Swaps on a nanobody against a bacterial stress-response A/B barrel domain protein

The target is a stress-response A/B barrel domain-containing protein from bacteria, and the binder is a nanobody.

Target sequence: MIIAITGFKPKNLLKKFRFLSHAVPLFQLAQKSPGNIHTERFTHQGYYHTLTAWVSRDAMMGYVYSPAHQKAIDLYDILGEGLTCHYESEEIPSSKNALDYWKANGQ

Starting nanobody sequence: EVQLLESGGGLVQPGGSLRLSCAASGRNIEDLNMAWFRQAPGKERELVSEIKWDGSTNYADSVKGRFTISRDNSKNTLYLQMNSLKPEDTAVYYCNADVLTLSGRYDYWGQGTLVTVSS

Here is the predicted structure of the unmutated complex.
């Protein structure tokens, strides 16, 4: 399976609320997306993180290139800074292990 | 950051062939939408061909049947095979990567490689 970990840091309080207004529906869309196995969120030091697990790379990329996700990402550029990584695994990590991996590998 | 380096340009006679390469680093090209653009002197940059993350391809009408875009994921390299070249294909050819991730969108360009089609 593919494990994907994101982190997004809004620039200020107003941009945080704009970010969350888009991020909450996207979280729900990921949960309902074909091939999604797991969707979880957590926060750390001003970053909003999402941990997702997918049956395949193609399943994850189908969500990434969905119209709703593309539209949201085009707005995120002005709201703050986002970093992402993914890797292949047979296990879903804990949020602590996901955070550690993201800190080392997020791009 | 993605780095793109084009090669394979040169001078060729009409009807000839060239193969352009674009070596990528920083990300796996199988996750990207990639493309070749070209810019002739005094003209705007135009899309020549693209290959999407799902493997689907598109071509500008002016190059259909003559050019073939492909990639080799093991070498992290994009190719453009150019056959039946015409003088109007003379341009600087650029490799482009449109990187869409779960958290951002980024656009990367190579420095370009010159193709001259002249007798």
């Amino acid at each position: 399976m593919i494990i994907a970990i994101t982190g997004f840091k809004p620039k200020n309080l107003l941009k945080k609320f704009r970010f969350l207004s888009h991020a909450v529906p996207l979280f729900q869309l990921a949960q309902k997306s074909p091939g999604n196995i797991h969707t979880e969120r957590f926060t750390h030091q001003g970053y909003y993180h999402t941990l997702t697990a997918w049956v395949s790379r193609d399943a994850m990329m189908g969500y990434v290139y969905s119209p709703a996700h593309q539209k949201a990402i085009d707005l995120y550029d002005i709201l703050g800074e986002g970093l992402t990584c993914h890797y292949e695994s047979e296990e879903i990590p804990s949020s602590k292990n996901a955070l550690d991996y993201w800190k080392a590998n997020g791009q | 950051e993605v780095q793109l380096l084009e090669s394979g340009g040169g001078l060729v006679q009409p009807g000839g062939s060239l193969r352009l390469s674009c070596a990528a680093s920083g990300r796996n090209i199988e996750d990207l939408n990639m493309a070749w653009f070209r810019q002739a002197p005094g003209k705007e940059r135009e899309l020549v061909s693209e290959i999407k993350w799902d493997g689907s391809t598109n071509y500008a009408d002016s190059v259909k049947g003559r050019f073939t875009i492909s990639r080799d994921n093991s070498k992290n390299t994009l190719y453009l095979q150019m056959n039946s070249l015409k003088p109007e294909d003379t341009a600087v050819y650029y490799c482009n990567a449109d990187v869409l991730t779960l958290s951002g969108r980024y656009d990367y360009w190579g420095q370009g490689t010159l193709v001259t089609v002249s007798s």

Every structure and every binding effect below is a computed estimate, not a measurement, and would need an experiment to confirm it. Numbers count straight along each chain as shown.

The first step is p.Glu30Arg, in CDR1 of the binder. In the starting design, which serves as the first reference, the backbone of Glu30 hydrogen-bonds to the target's Arg57. The p.Glu30Arg swap in the binder is expected to raise affinity for the target, so it is carried forward. Arg30 now packs on Arg57 despite the like charges, and forms a salt bridge with the target's Asp58. That new pairing of opposite charges is a plausible reason for the gain.

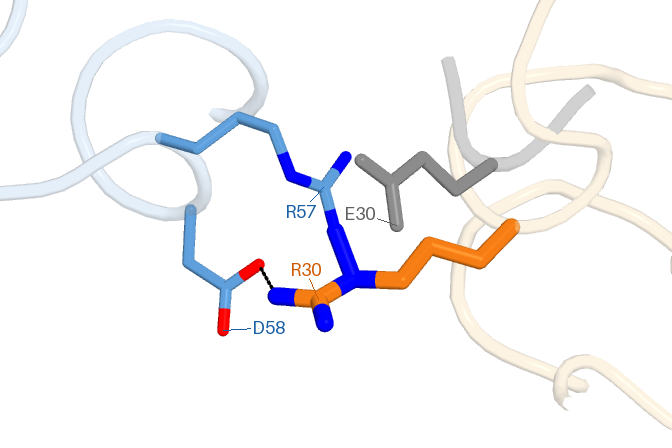
Close-up of p.Glu30Arg with the target's Arg57 and Asp58, showing the old side chain in gray, the new one in orange and the target residues in blue. Only one of the repeated predictions is pictured each time, with dashes for its possible hydrogen bonds; a bond that most other predictions lack is treated as absent in the text.

The next step is p.Asn33Leu, also in CDR1. Asn33 packs against the target's Tyr65 in the reference. Computationally, the binder carrying p.Asn33Leu binds unfavorably compared with the reference, which stays as it was. The model doesn't place Leu33 with any confidence, so there are no new contacts to read. Losing a polar side chain beside Tyr65 may matter, but that is only a guess.

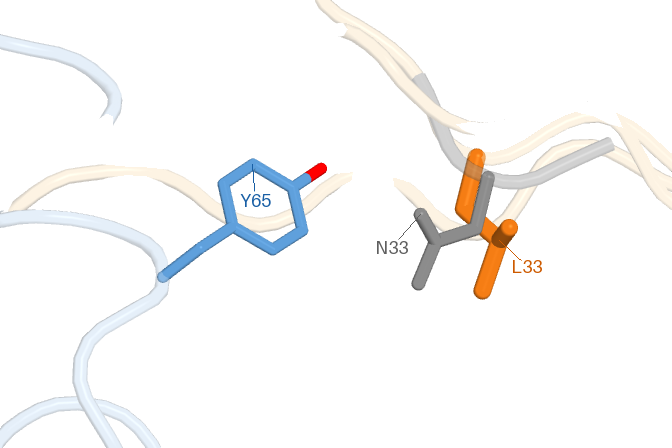
Close-up of p.Asn33Leu with the target's Tyr65.

Now to CDR3, with p.Ser103Val. Ser103 packs on the target's Gly82, Leu83 and Thr84, and its side chain hydrogen-bonds to the backbone of Thr84. When binding is evaluated computationally for p.Ser103Val, the swap is predicted to help, and it joins the reference. Val103 gives up the hydrogen bond but still packs on Gly82, Leu83 and Thr84, and adds Thr6. The likely reason is that a nonpolar side chain suits the surroundings of Leu83 better than a small polar one.

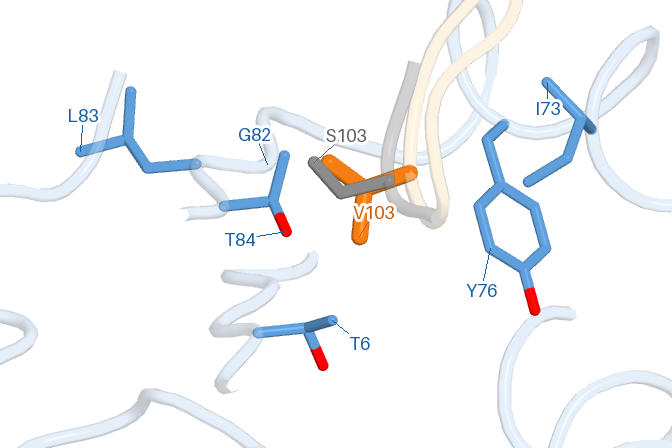
Close-up of p.Ser103Val with the target's Thr6, Ile73, Tyr76, Gly82, Leu83 and Thr84.

In CDR2, the step is p.Trp53Leu. The reference's Trp53 lies across the target's Met61, Gly62 and Tyr65. The thing to know about p.Trp53Leu is that it is predicted to weaken the interaction with the target, so Trp53 stays. Leu53 reaches only Tyr65, and the neighboring binder residues Arg30 and Asn33 lose their packing on Arg57 and Tyr65. The smaller side chain probably covers too little of this surface.

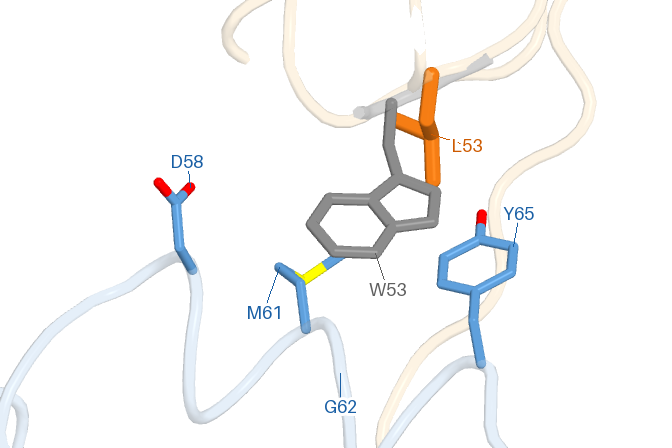
Close-up of p.Trp53Leu with the target's Asp58, Met61, Gly62 and Tyr65.

The next step makes three swaps at once: p.Asn33Ile + p.Thr101Ile + p.Val103Thr. In the reference, Asn33 packs on the target's Tyr65, Thr101 makes only light contact with Val64, His69, Ile73 and Thr84, and Val103 packs on Thr6, Gly82, Leu83 and Thr84. The predicted affinity of the triple variant, set against the reference, comes out far behind, and none of the three is kept. No new side chain is placed confidently, so the contacts don't explain the drop, and this step can't say which swap is to blame.

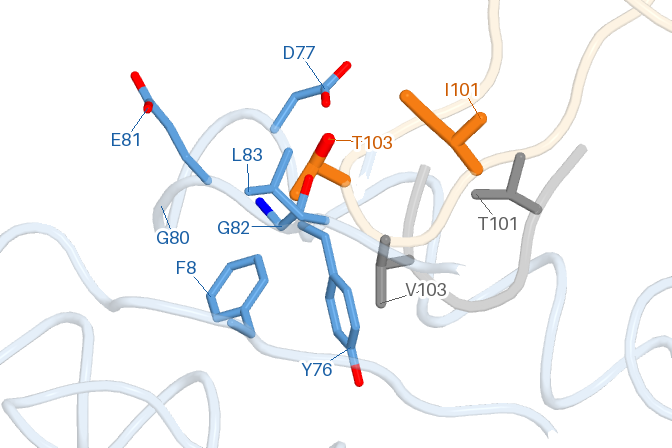
Close-up of p.Val103Thr and p.Thr101Ile, with the variant laid onto the earlier design's pose, near the target's Phe8, Tyr76, Asp77, Gly80, Glu81, Gly82 and Leu83.

Back in CDR2, the step is p.Trp53Tyr, at the position where Trp53 packs on the target's Met61, Gly62 and Tyr65. The p.Trp53Tyr variant is predicted to bind about as strongly as the reference, which is left unchanged. Tyr53 keeps the packing on Met61 and Tyr65 and loses only Gly62. Set beside the leucine result, this suggests that a large aromatic side chain is what counts here, more than tryptophan in particular.

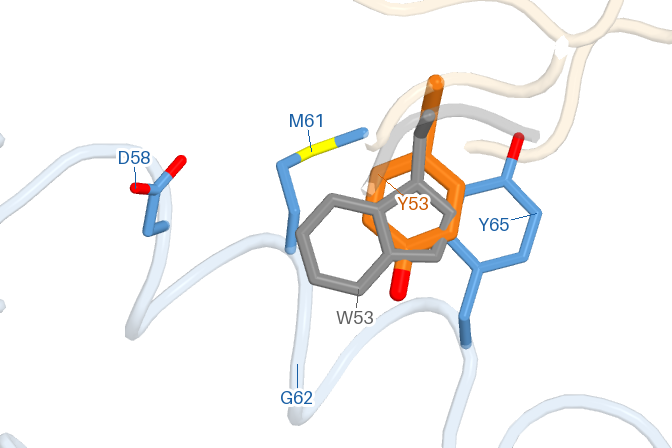
Close-up of p.Trp53Tyr with the target's Asp58, Met61, Gly62 and Tyr65.

The next step is p.Leu102Phe, in CDR3. Leu102 packs on the target's Thr6, Tyr63 and Val64, while its backbone hydrogen-bonds to His69. The p.Leu102Phe swap in the binder is expected to raise affinity for the target, and it becomes part of the reference. Phe102 keeps all of those contacts and extends to Ala4, Trp54 and Met60. Elsewhere, the binder's Asp31 gains a hydrogen bond to the target's His86. The larger aromatic ring probably fills this mostly nonpolar area better than leucine does.

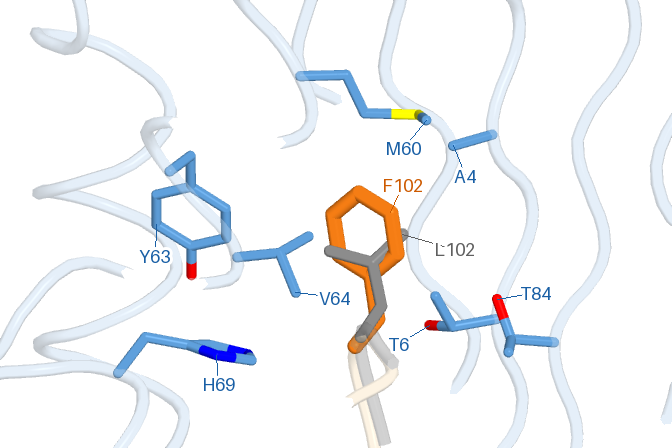
Close-up of p.Leu102Phe with the target's Ala4, Thr6, Met60, Tyr63, Val64, His69 and Thr84.

In CDR1 again, the step is p.Asn28Ser. Asn28 has no steady contact with the target. Computationally, the binder carrying p.Asn28Ser binds comparably to the reference, so the asparagine stays. Ser28 touches nothing steadily either. Asp31 trades its hydrogen bond to His86 for packing on Arg57, and Phe102 loses its contact with Trp54. An even result fits a position that takes no direct part in the interface.

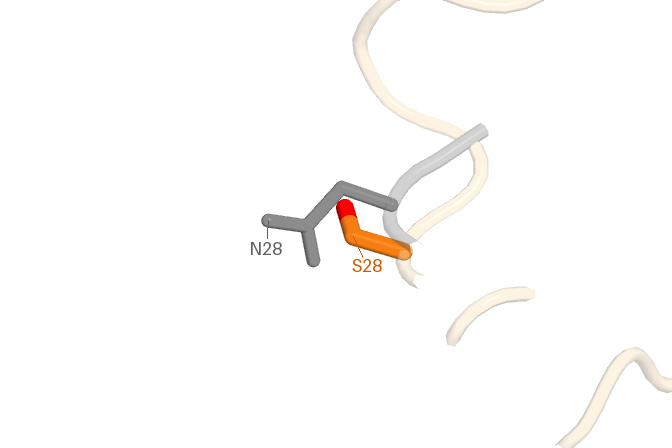
Close-up of p.Asn28Ser, where no target residue is close enough to be drawn.

The following step is p.Phe102Trp. The reference's Phe102 packs on the target's Ala4, Thr6, Trp54, Met60, Tyr63 and Val64, with its backbone hydrogen-bonded to His69. When binding is evaluated computationally for p.Phe102Trp, the swap is predicted to hurt it badly, and Phe102 stays. Trp102 keeps every one of those contacts and adds Thr52 and Thr84, yet Val103 beside it loses its packing on Thr6 and Leu83. The bulkier side chain may be upsetting its neighbor.

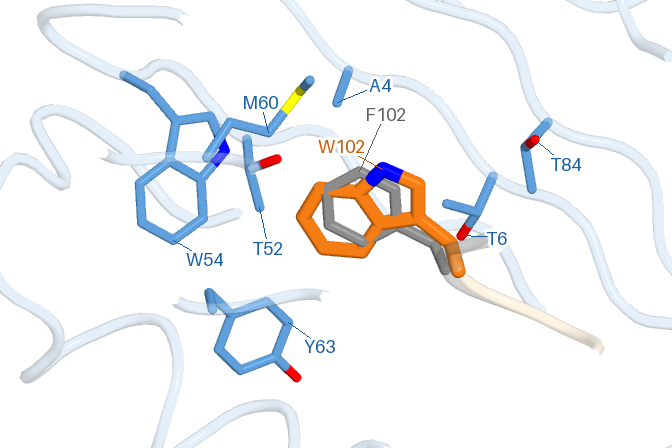
Close-up of p.Phe102Trp with the target's Ala4, Thr6, Thr52, Trp54, Met60, Tyr63 and Thr84.

Two positions along in CDR3, the step is p.Gly104Asn. Gly104 only grazes the target's Ile73. The thing to know about p.Gly104Asn is that it is predicted to leave the interaction with the target about as it was, and the reference keeps its glycine. Asn104 makes light contact with Ile73, Gly82 and Leu83. The backbones of Asp98 and Leu100 gain hydrogen bonds to Tyr65, while Asp31 loses its hydrogen bond to His86. These gains and losses may simply offset each other.

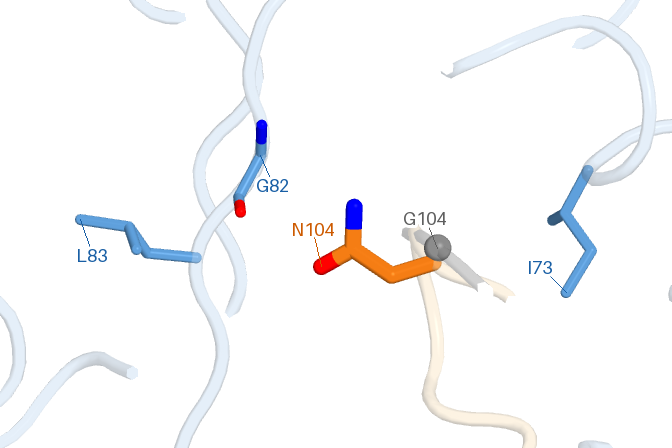
Close-up of p.Gly104Asn with the target's Ile73, Gly82 and Leu83.

Position 102 comes up again with p.Phe102Tyr. Phe102 still packs on Ala4, Thr6, Trp54, Met60, Tyr63 and Val64 of the target. The predicted affinity of the p.Phe102Tyr variant, set against the reference, comes out behind, and the phenylalanine is retained. Tyr102 holds on to most of the packing and the backbone hydrogen bond to His69, and gains hydrogen bonds to Thr52 and Trp54. Those don't seem to repay the cost of putting a polar hydroxyl into a largely nonpolar setting.

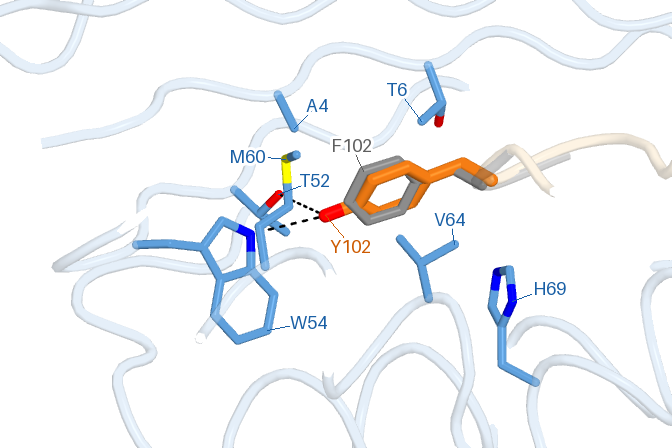
Close-up of p.Phe102Tyr with the target's Ala4, Thr6, Thr52, Trp54, Met60, Val64 and His69.

The next step combines p.Leu32Ala + p.Asp98Leu + p.Val99Ala, the first in CDR1 and the others in CDR3. Leu32 and Asp98 only brush the target's Tyr65, and Val99 has no steady contact. The triple variant is predicted to bind more strongly than the reference, and all three swaps are carried forward. Ala32 and Ala99 touch Tyr65 lightly, the backbones of Leu98 and Leu100 hydrogen-bond to it, and Asp31 packs on Met61. Against that, Asp31 loses its hydrogen bond to His86, Leu100 its packing on Val64, and Thr101 its packing on Thr84. The added contacts around Tyr65 may account for the gain, but the credit can't be divided among the three.

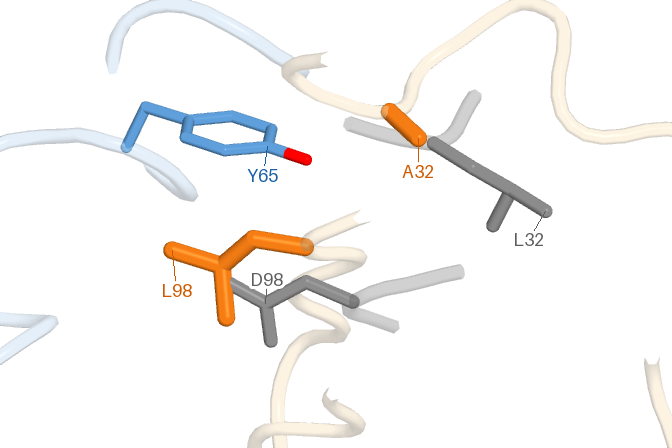
Close-up of p.Asp98Leu and p.Leu32Ala with the target's Tyr65.

Still in CDR3, the step is p.Thr101Leu. Thr101 sits lightly against the target's Val64, His69, Ile73 and Thr84. The p.Thr101Leu swap in the binder is expected to lower affinity for the target, so threonine stays. Leu101 packs on Thr84, but Val103 loses its own packing on that residue. One possible reading is that the larger side chain takes a spot Val103 was using.

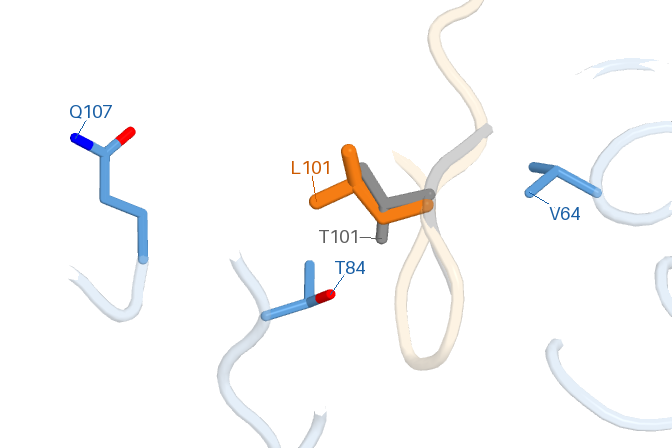
Close-up of p.Thr101Leu with the target's Val64, Thr84 and Gln107.

The p.Phe102Trp swap now returns, this time with Ala32, Leu98 and Ala99 in the reference. Phe102 has the same packing partners as before: Ala4, Thr6, Trp54, Met60, Tyr63 and Val64. Computationally, the binder carrying p.Phe102Trp binds unfavorably compared with the reference, though the deficit is smaller than in the earlier background. Trp102 keeps those contacts and adds Thr84, while Val103 loses Leu83. As before, excess bulk that disturbs Val103 is the likeliest explanation.

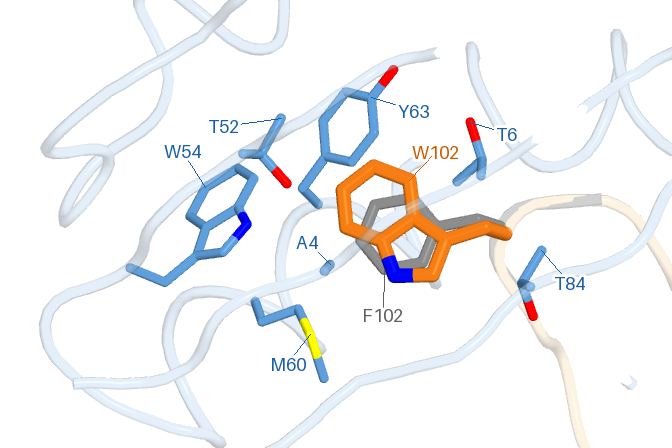
Close-up of p.Phe102Trp in the newer background with the target's Ala4, Thr6, Thr52, Trp54, Met60, Tyr63 and Thr84.

The same position then goes the other way in size, with p.Phe102Val replacing the ring that covers Ala4, Thr6, Trp54, Met60, Tyr63 and Val64. When binding is evaluated computationally for p.Phe102Val, the swap is predicted to hurt, and the reference keeps Phe102. Val102 packs only on Thr6, though its backbone still hydrogen-bonds to His69. The side chain is probably too small to fill the space.

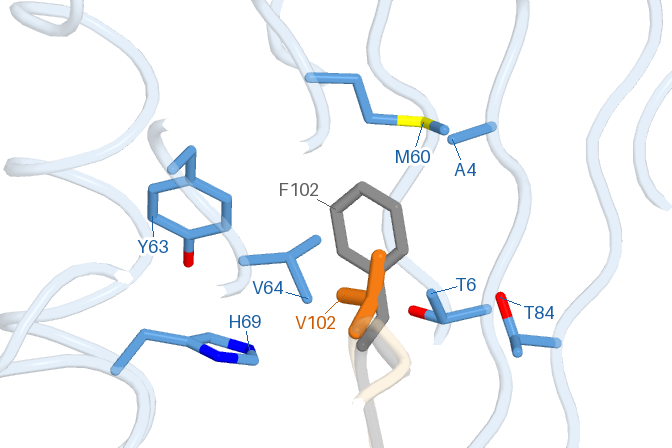
Close-up of p.Phe102Val with the target's Ala4, Thr6, Met60, Tyr63, Val64, His69 and Thr84.

Another CDR3 step is p.Ala99Tyr. Ala99 lightly touches the target's Tyr65. The thing to know about p.Ala99Tyr is that it is predicted to weaken the interaction with the target, so alanine stays. Tyr99 also touches Tyr65 only lightly, and Asp31 loses its packing on Met61. The extra size seems to buy no useful contact.

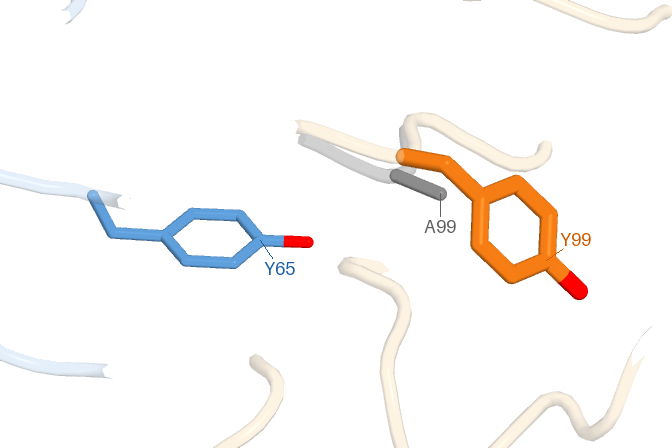
Close-up of p.Ala99Tyr with the target's Tyr65.

Near the end of CDR3, the step is p.Arg105Lys. Arg105 hydrogen-bonds to the target's Gln70 and forms a salt bridge with Asp74. The predicted affinity of the p.Arg105Lys variant, set against the reference, comes out about even, and arginine is left in place. Lys105 loses the bond to Gln70, packs on Ile73 and keeps the salt bridge. The shared positive charge opposite Asp74 is probably what matters most.

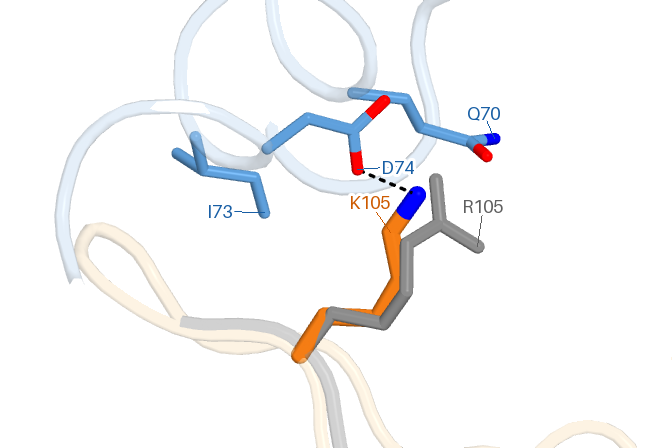
Close-up of p.Arg105Lys with the target's Gln70, Ile73 and Asp74.

The next step is p.Asn33Phe, back in CDR1, where Asn33 packs on the target's Tyr65. The p.Asn33Phe variant is predicted to bind far less strongly than the reference, and asparagine stays. Phe33 still packs on Tyr65, so the contacts don't explain the size of the loss.

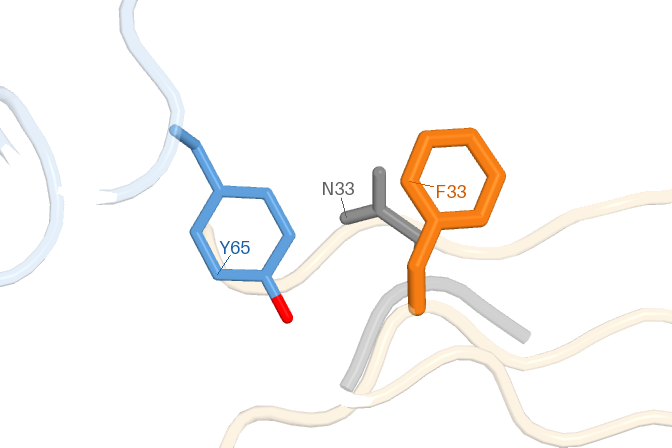
Close-up of p.Asn33Phe with the target's Tyr65.

That was the last step. The overall best design is the starting nanobody carrying p.Glu30Arg + p.Leu32Ala + p.Asp98Leu + p.Val99Ala + p.Leu102Phe + p.Ser103Val. It is predicted to bind far better than the start, with moderate confidence in its modelled interface.

Best design sequence: EVQLLESGGGLVQPGGSLRLSCAASGRNIRDANMAWFRQAPGKERELVSEIKWDGSTNYADSVKGRFTISRDNSKNTLYLQMNSLKPEDTAVYYCNALALTFVGRYDYWGQGTLVTVSS

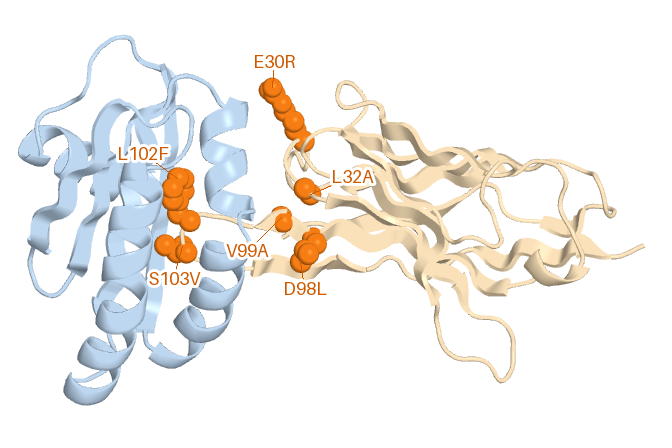
The whole final complex, with the target in pale blue, the binder in pale orange and the side chains that differ from the start shown as orange spheres.

So what does this target want from a binder? The predictions favor a phenylalanine at position 102, set against Ala4, Thr6, Trp54, Met60, Tyr63 and Val64. Leucine and valine look too small, tryptophan too bulky, and tyrosine's added polarity doesn't pay. Next to it, a valine at 103 suits Gly82, Leu83 and Thr84 better than serine. Threonine there appeared only in a losing combination, so it isn't settled.

Position 53 calls for a large aromatic side chain over Met61 and Tyr65: tryptophan and tyrosine come out alike, and leucine falls short. Position 105 wants a positive charge facing Asp74, and either arginine or lysine will do. At position 30, arginine is favored over glutamate, but the salt bridge with Asp58 that first seemed to explain this isn't among the final design's contacts, so the reason remains tentative.

Keep Asn33. Leucine and phenylalanine both lose there, and isoleucine was in the losing triple, though the contacts don't show why. Avoid extra bulk at 99 and 101, where tyrosine and leucine respectively cost predicted affinity. The alanines at 32 and 99 and the leucine at 98 are favored as a set, with no way to rank them. Positions 28 and 104 look tolerant of the one swap tried at each, so they are less promising places to look for gains.